# Minibinder substitutions against elongation factor Tu

The target was bacterial elongation factor Tu.

Target sequence: MSTPVKPEIVVEITLLTTEVGGRKNSIPEGEYRGVLGVGTENFSVRFFIPIECNLTPGATQQIGVQFLFPEIALPHFPVGATFTVWEGRIIGNGRVLEVLKQA

Starting minibinder: MSKEDKLILLKRLHKIIFLALLKEKGEGYSSDALDKYEAIVNAAKEAKSFDDFKKKARAIFKGFKESELTESQKILREEVLKLLKQ

Co-folded model of the target and the binder:
């Protein structure tokens, strides 16, 4: 990917612990392709996990997020919106901290 | 084709595709599943009509070889193909 990283929102994500059904392994720094849920709707995203950070089960982290189809997704993610994180099941949750509009 | 029609179909496909193509072992989604769904989203952006979108999506989803799927995945694949014929 030669295009510069341009997250569209900044969120605070908390992963569930492994004991309550979350991931067993950390998500490493860099780009991770995942799914966010709001109500009954799901949206494909890329997480931009910061350098020096792995997102471990049970941890909370501020990350940038970019949507595969932002025209459809962004109306569901205003500042303060809450959401779930999915890998076939809920593995975490979060809240929108900031919306970064692209020109 | 209206944005609402595309959105409804994409939401149904998203759930079925990601559930059907979760990695059997390990964590996350298969790269093939992610690539297939991305291709379907791009087809929705480019399609000239709702029927054109469904035709393109069917072709992409038929790219899954049945011999490489679990029984649960085969059932979900057929559900997707039925949706795309409507």
């Amino acid at each position: 990917m030669s295009t510069p990283v341009k997250p569209e929102i900044v969120v605070e994500i908390t992963l569930l612990t492994t004991e309550v059904g979350g991931r067993k392994n950390s998500i490493p720094e860099g780009e991770y392709r995942g799914v966010l849920g709001v109500g009954t709707e799901n949206f494909s995203v890329r997480f931009f996990i910061p350098i020096e950070c792995n997102l471990t089960p049970g941890a909370t982290q501020q990350i940038g997020v970019q949507f595969l189809f932002p025209e459809i997704a962004l109306p569901h993610f205003p500042v303060g919106a809450t959401f779930t994180v999915w890998e076939g099941r809920i593995i975490g949750n979060g809240r929108v901290l900031e919306v970064l509009k692209q020109a | 084709m209206s944005k609402e029609d595309k959105l409804i179909l994409l939401k149904r496909l998203h759930k079925i595709i990601f559930l059907a193509l979760l990695k059997e072992k390990g964590e996350g989604y298969s790269s093939d599943a992610l690539d297939k769904y991305e291709a379907i989203v791009n087809a929705a952006k480019e399609a000239k009509s709702f029927d054109d979108f469904k035709k393109k999506a069917r072709a992409i989803f038929k790219g899954f070889k049945e011999s490489e799927l679990t029984e649960s995945q085969k059932i979900l694949r057929e559900e997707v193909l039925k949706l795309l014929k409507q």

All structures and effects on binding are computed predictions, not measured results.

## 1. K11D/Y29N

For the binder carrying K11D/Y29N, predicted association was disfavored relative to the running best, the starting design. Binder Lys11, in helix 1, had formed a salt bridge with target Glu41, which aspartate would probably repel. The binder's loop residue Tyr29 had rested against target Val35 and Glu87 and hydrogen-bonded to the backbone of Trp86 and Gly88. The variant could not be placed reliably, and either substitution might have been responsible.

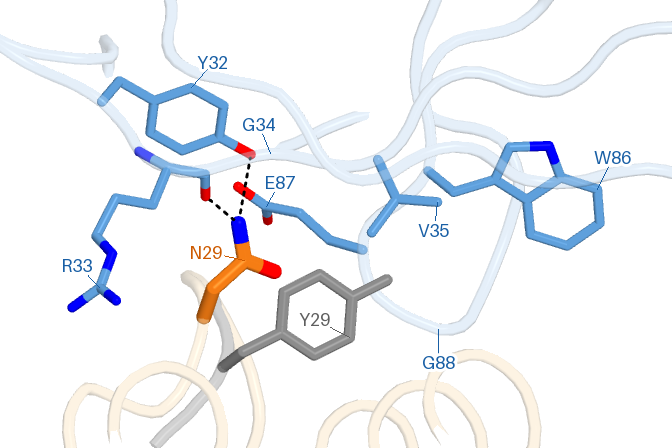
Y29N near target Val35, Trp86, Glu87 and Gly88, with the old side chain gray, the new one orange and target residues blue. Only one of the repeated predictions is pictured each time, with dashes for its possible hydrogen bonds; some don't hold up in repeat predictions, and the text doesn't count them.

## 2. H14E/K23Y

With H14E/K23Y, predicted affinity declined from the running best. In binder helix 1, His14 had contacted target Val35 and Asn42 and hydrogen-bonded to Ser44, while Lys23 had no lasting contact. The variant's placement was uncertain, and the two effects could not be separated.

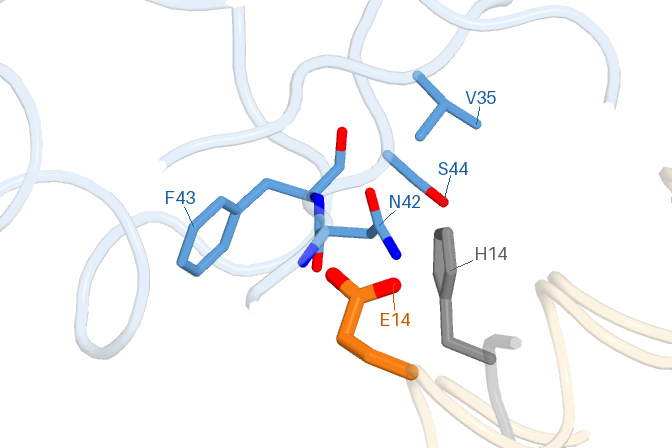
H14E with target Val35, Asn42, Phe43 and Ser44.

## 3. L21F/K55R

According to the prediction, L21F/K55R made the binder better at holding the target. Neither binder position 21 (helix 1) nor 55 (helix 3) touched the target consistently, before or after, so contacts did not explain the gain. This variant became the running best.

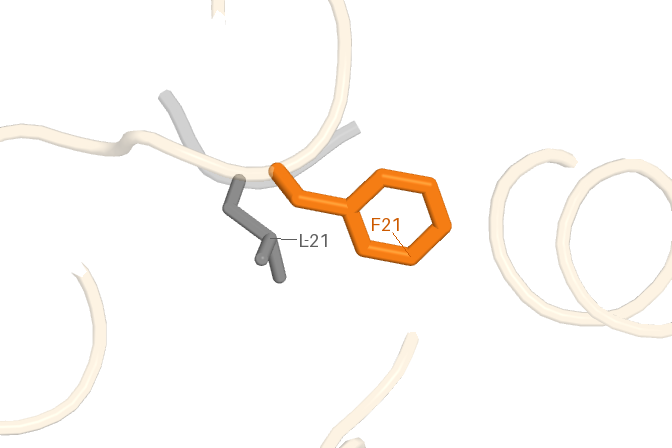
L21F, with no target residue close enough to draw.

## 4. E24R/E27S/D35Y

Carrying E24R/E27S/D35Y, the binder was predicted to bind far worse than the running best. In the binder's loop, Glu24 had only grazed the target, but Glu27 had formed a salt bridge with target Arg23 and hydrogen bonds to Lys24 and Asn25. Binder Asp35, in helix 2, had paired with target Arg33. No dependable arrangement emerged, plausibly because acids facing target arginines were removed.

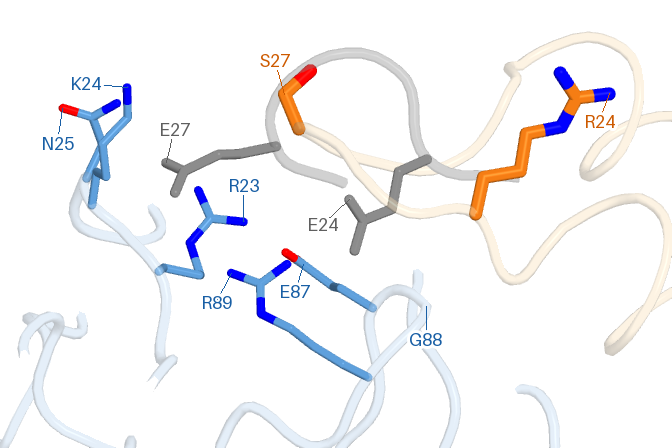
E27S and E24R with target Arg23, Lys24, Asn25 and Glu87 through Arg89.

## 5. E27M/K45E

When it came to E27M/K45E, predicted binding got much worse. Methionine lacks the carboxylate that binder Glu27 had offered to target Arg23 and Asn25. Binder Lys45, in helix 2, had lain against target Phe69 and hydrogen-bonded to the backbone of Leu68, a bond that glutamate cannot donate. Either loss might explain why the complex was poorly defined.

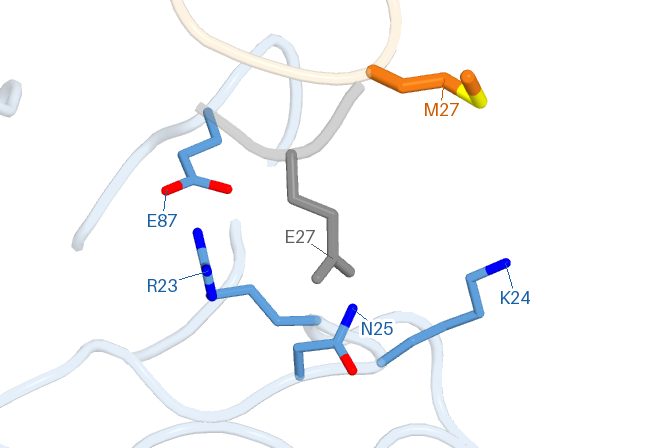
E27M with target Arg23, Lys24, Asn25 and Glu87.

## 6. L10Y

Given L10Y, the model expected diminished binding. Binder Leu10, in helix 1, had touched target Phe69. Tyrosine also reached Glu71, and the binder shifted, making new helix 1 contacts with target Phe43, Phe69 and Ile72. However, binder Lys11 lost its salt bridge to target Glu41, and binder Glu27 lost its side-chain hydrogen bond to target Asn25. These losses may have outweighed the added packing.

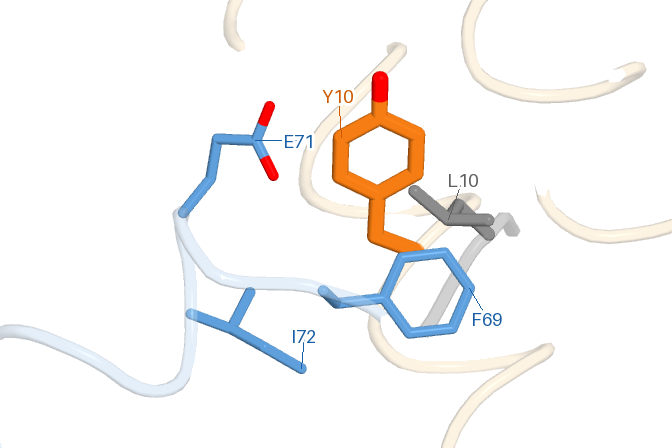
L10Y with target Phe69, Glu71 and Ile72.

## 7. H14N

For the binder carrying H14N, predicted association was strongly disfavored relative to the running best. By this stage, binder His14 only brushed target Asn42, Phe43 and Ser44. With the smaller asparagine, the binder had no reliable placement, a result those light contacts did not explain.

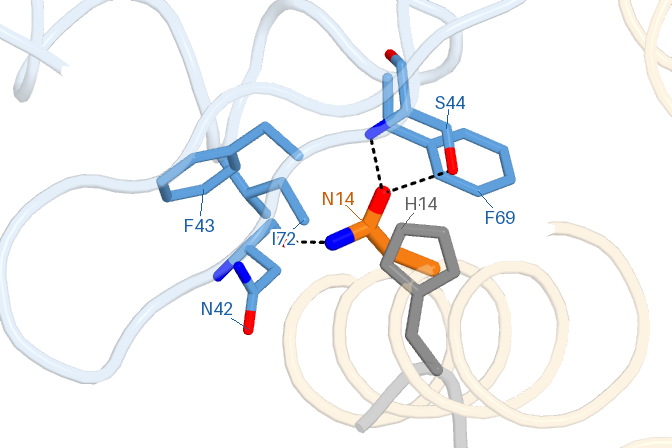
H14N with target Asn42, Phe43, Ser44, Phe69 and Ile72.

## 8. L19F

With L19F, predicted affinity showed essentially no departure from the running best. Binder Leu19, in helix 1, had made no persistent contact, and phenylalanine merely skimmed target Asn42, suggesting a peripheral position. Binder Tyr29 gained a hydrogen bond to the backbone of target Glu87. The substitution was not kept.

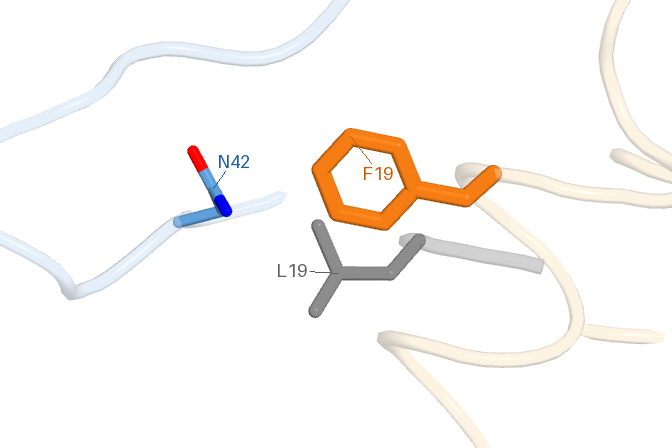
L19F beside target Asn42.

## 9. L10K/K11G/G28N

According to the prediction, L10K/K11G/G28N made the binder much worse at holding the target. Binder Leu10 had met target Phe69, Lys11 had paired with target Glu41, and the loop's Gly28 had made a backbone hydrogen bond to target Glu87. The variant's position was unresolved. It put a charge beside an aromatic ring, a flexible glycine in a helix and a side chain in the loop, any of which could have hurt.

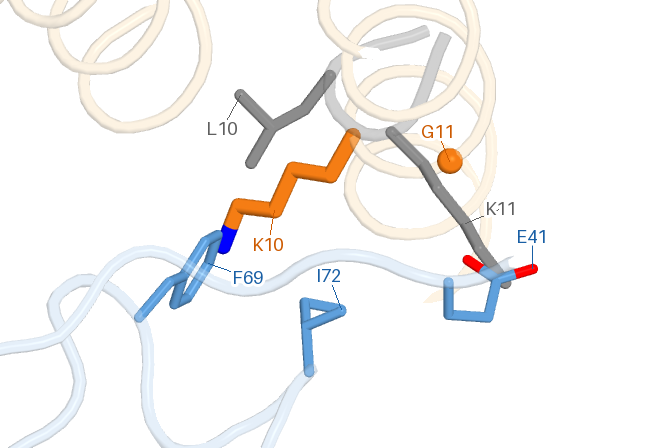
L10K and K11G with target Glu41, Phe69 and Ile72.

## 10. A33L

Carrying A33L, the binder was expected to bind far worse than the running best, and it could not be docked with confidence. Binder Ala33, in helix 2, had no regular target contact to lose. The larger leucine might have disturbed the binder's own packing.

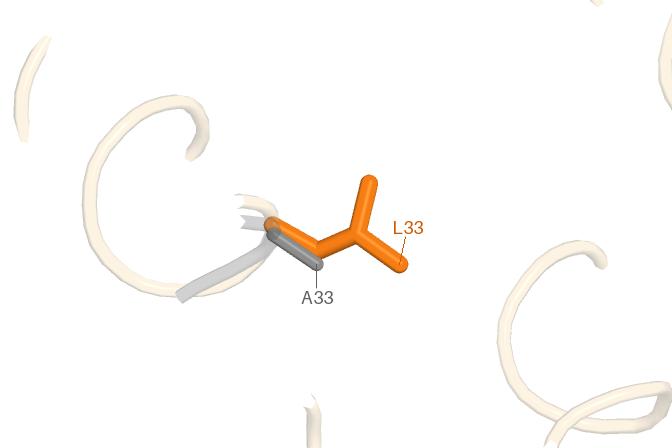
A33L, with no target residue near enough to show.

## 11. K11R/K15E/E27D

When it came to K11R/K15E/E27D, modelled binding fell sharply, and the arrangement became uncertain. Binder positions 11 and 27 kept their charges but changed reach toward target Glu41 and Arg23, respectively. Binder Lys15, in helix 1, had hydrogen-bonded to target Asn42 and the backbone of Thr40. Altered reach or the charge reversal at 15 could have been the cause.

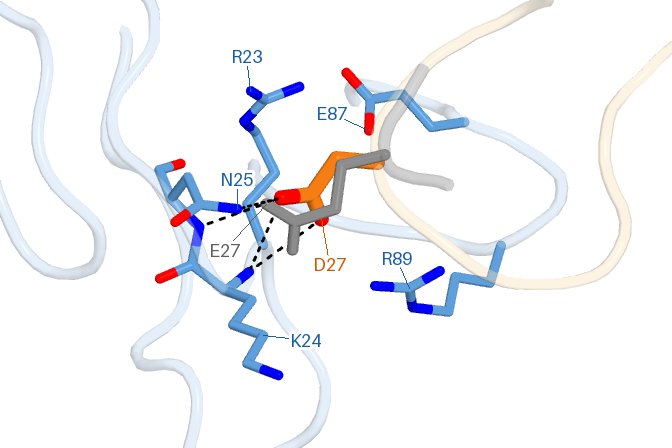
E27D with target Arg23, Lys24, Asn25, Glu87 and Arg89.

## 12. L10Y/H14N/V41A

Given L10Y/H14N/V41A, the model expected greatly improved binding, and this variant became the running best. The binder shifted, and its Tyr10 contacted target Phe69, Glu71 and Ile72. Binder Asn14 hydrogen-bonded to the backbone of target Asn42 and nestled against Phe69 and Ile72. In helix 2, Ala41 retained valine's contacts with target Leu68 and Phe69.

Binder Lys11 traded its salt bridge with target Glu41 for contact with Ile72, binder Leu13 reached target Phe69, and binder Tyr29 left target Val35. L10Y and H14N had each been unfavorable alone, so the effects apparently depended on one another. Alanine may have made room for the new fit.

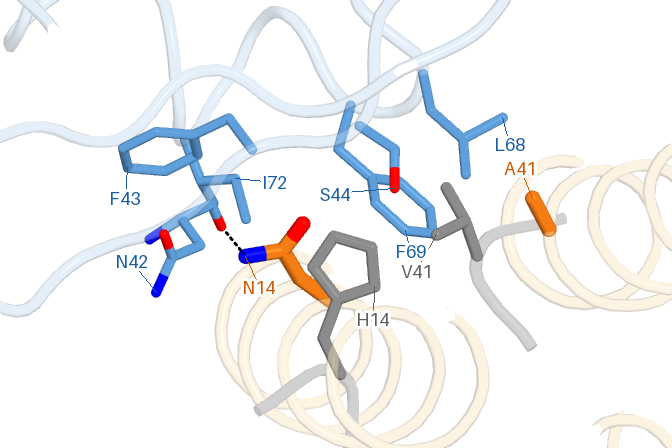
H14N and V41A with target Asn42 through Ser44, Leu68, Phe69 and Ile72.

## 13. L34I

For the binder carrying L34I, predicted association was favored over the running best, which it replaced. Both side chains at this helix 2 position lay against target Arg33, but binder Tyr37 now contacted target Leu68. Isoleucine's branching closer to the backbone may have adjusted how the helix sat.

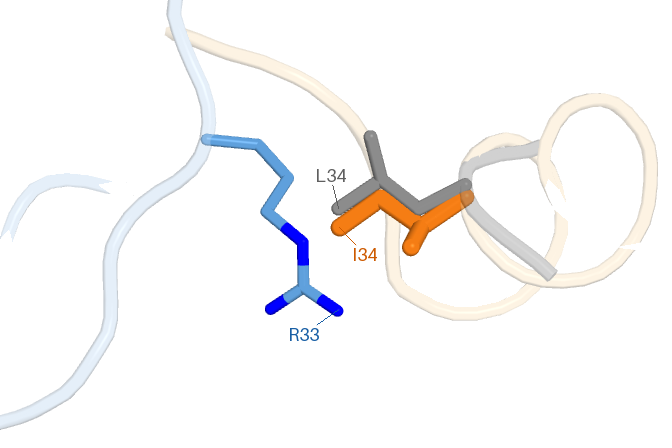
L34I beside target Arg33.

## 14. Y10K/I17E/A57I

With Y10K/I17E/A57I, predicted affinity declined steeply from the running best. Binder Lys10 kept tyrosine's contact with target Phe69 and formed a salt bridge with Glu71, but lost Ile72. In helix 1, Glu17 hydrogen-bonded to target Ser44, where isoleucine had lightly touched Ser44, Leu68 and Phe69. Binder position 57, in helix 3, stayed off the interface, and binder Leu7 lost target Glu71. Charges beside the hydrophobic patch may have cost more than their bonds returned, though no substitution was isolated.

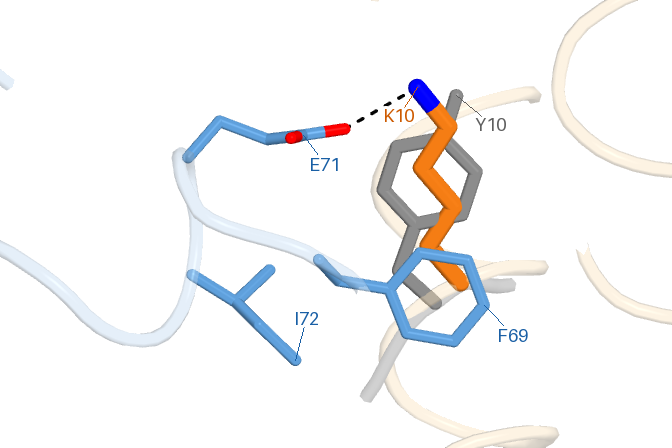
Y10K with target Phe69, Glu71 and Ile72.

## 15. A41I

According to the prediction, A41I made the binder far worse at holding the target. Like alanine, binder Ile41 touched target Leu68 and Phe69, but binder Tyr37 lost Leu68. The extra bulk probably held helix 2 away from that surface.

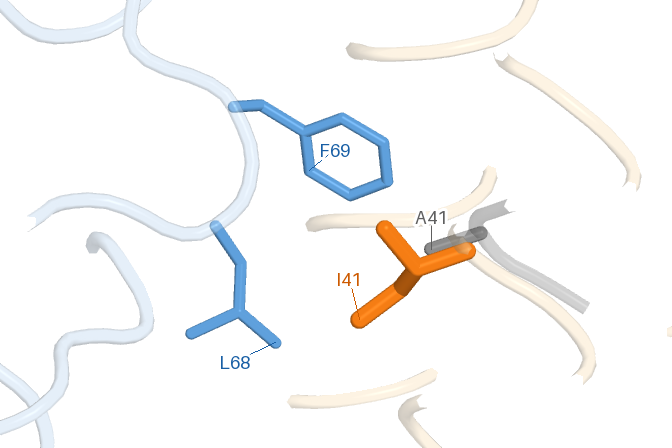
A41I with target Leu68 and Phe69.

## 16. A41V

Carrying A41V, the binder was predicted to bind worse than the running best. The restored valine touched target Phe69, but both it and binder Tyr37 lost target Leu68. Alanine, valine and isoleucine thus ranked from best to worst in order of size, suggesting little room here in the shifted arrangement.

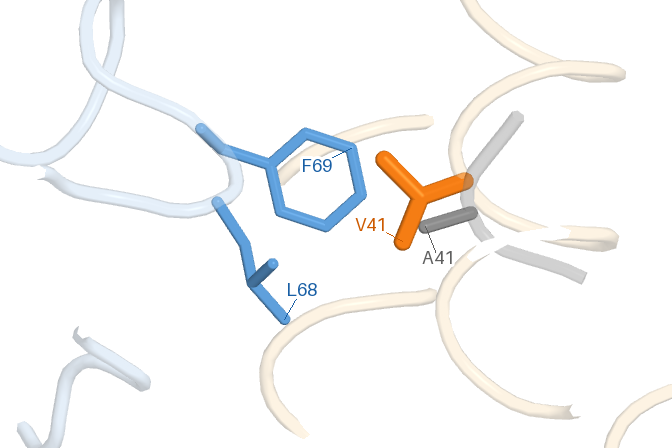
A41V with target Leu68 and Phe69.

## 17. N14E

When it came to N14E, predicted binding got better, and the substitution was kept. Binder Asn14 had hydrogen-bonded to the backbone of target Asn42 and touched Phe43, Phe69 and Ile72. Glutamate retained Phe43 and Phe69 and instead hydrogen-bonded to both the backbone and side chain of Ser44, which likely suited its longer reach and carboxylate. Glu14 had fared poorly in variant 2, but alongside K23Y and before the binder shifted.

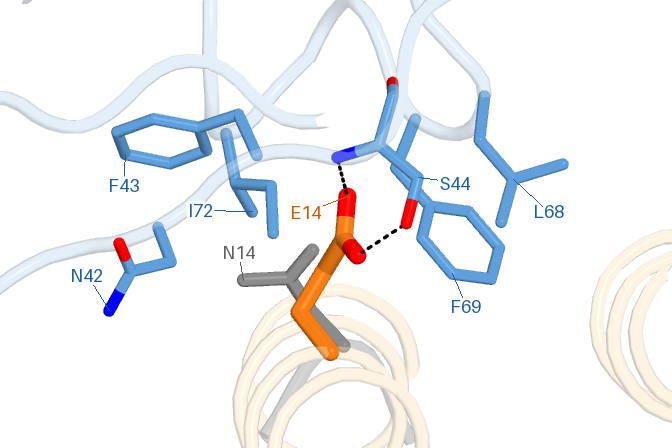
N14E with target Asn42 through Ser44, Leu68, Phe69 and Ile72.

## The final design

Variant 17 was the overall best, differing from the start by L10Y/H14E/L21F/L34I/V41A/K55R. It had a confidently modelled interface and was predicted to bind far better than the starting design.

Final sequence: MSKEDKLILYKRLEKIIFLAFLKEKGEGYSSDAIDKYEAIANAAKEAKSFDDFKRKARAIFKGFKESELTESQKILREEVLKLLKQ

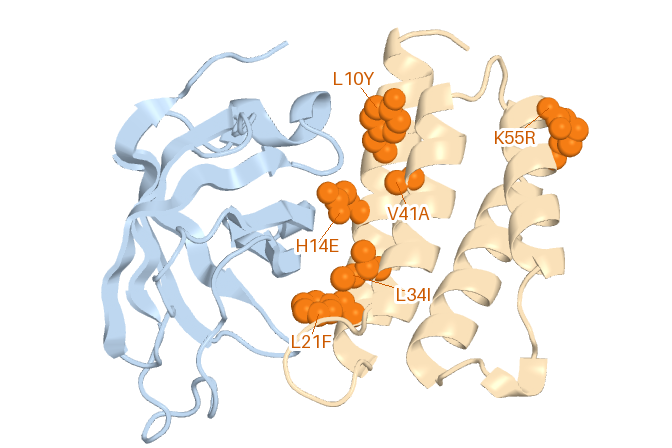
The whole final complex, with the target pale blue, the binder pale orange and side chains that differ from the start as orange spheres.

## What the predictions favor

The predictions favored covering target Leu68, Phe69 and Ile72 with largely nonpolar surfaces, supplied by binder Leu7, Tyr10, Leu13, Tyr37 and Ala41 and the chains of Lys11 and Lys45. Position 41 did best when small, and tyrosine at 10 appeared beneficial only in combination. In that setting, glutamate at 14 suited target Ser44, and isoleucine at 34 suited target Arg33.

Binder Phe18, Phe21 and Leu22 covered a second patch around target Val35 and Trp86, although Phe21 had made no steady contact when introduced. Binder Glu27 and Glu38 supplied acids for target Arg23 and Arg33, respectively, while Gly28 and Lys45 hydrogen-bonded to the target.

The predictions disfavored extra bulk at binder positions 33 and 41. Every variant that replaced Glu27 or put lysine at 10 was also predicted to bind far worse, though each carried other substitutions.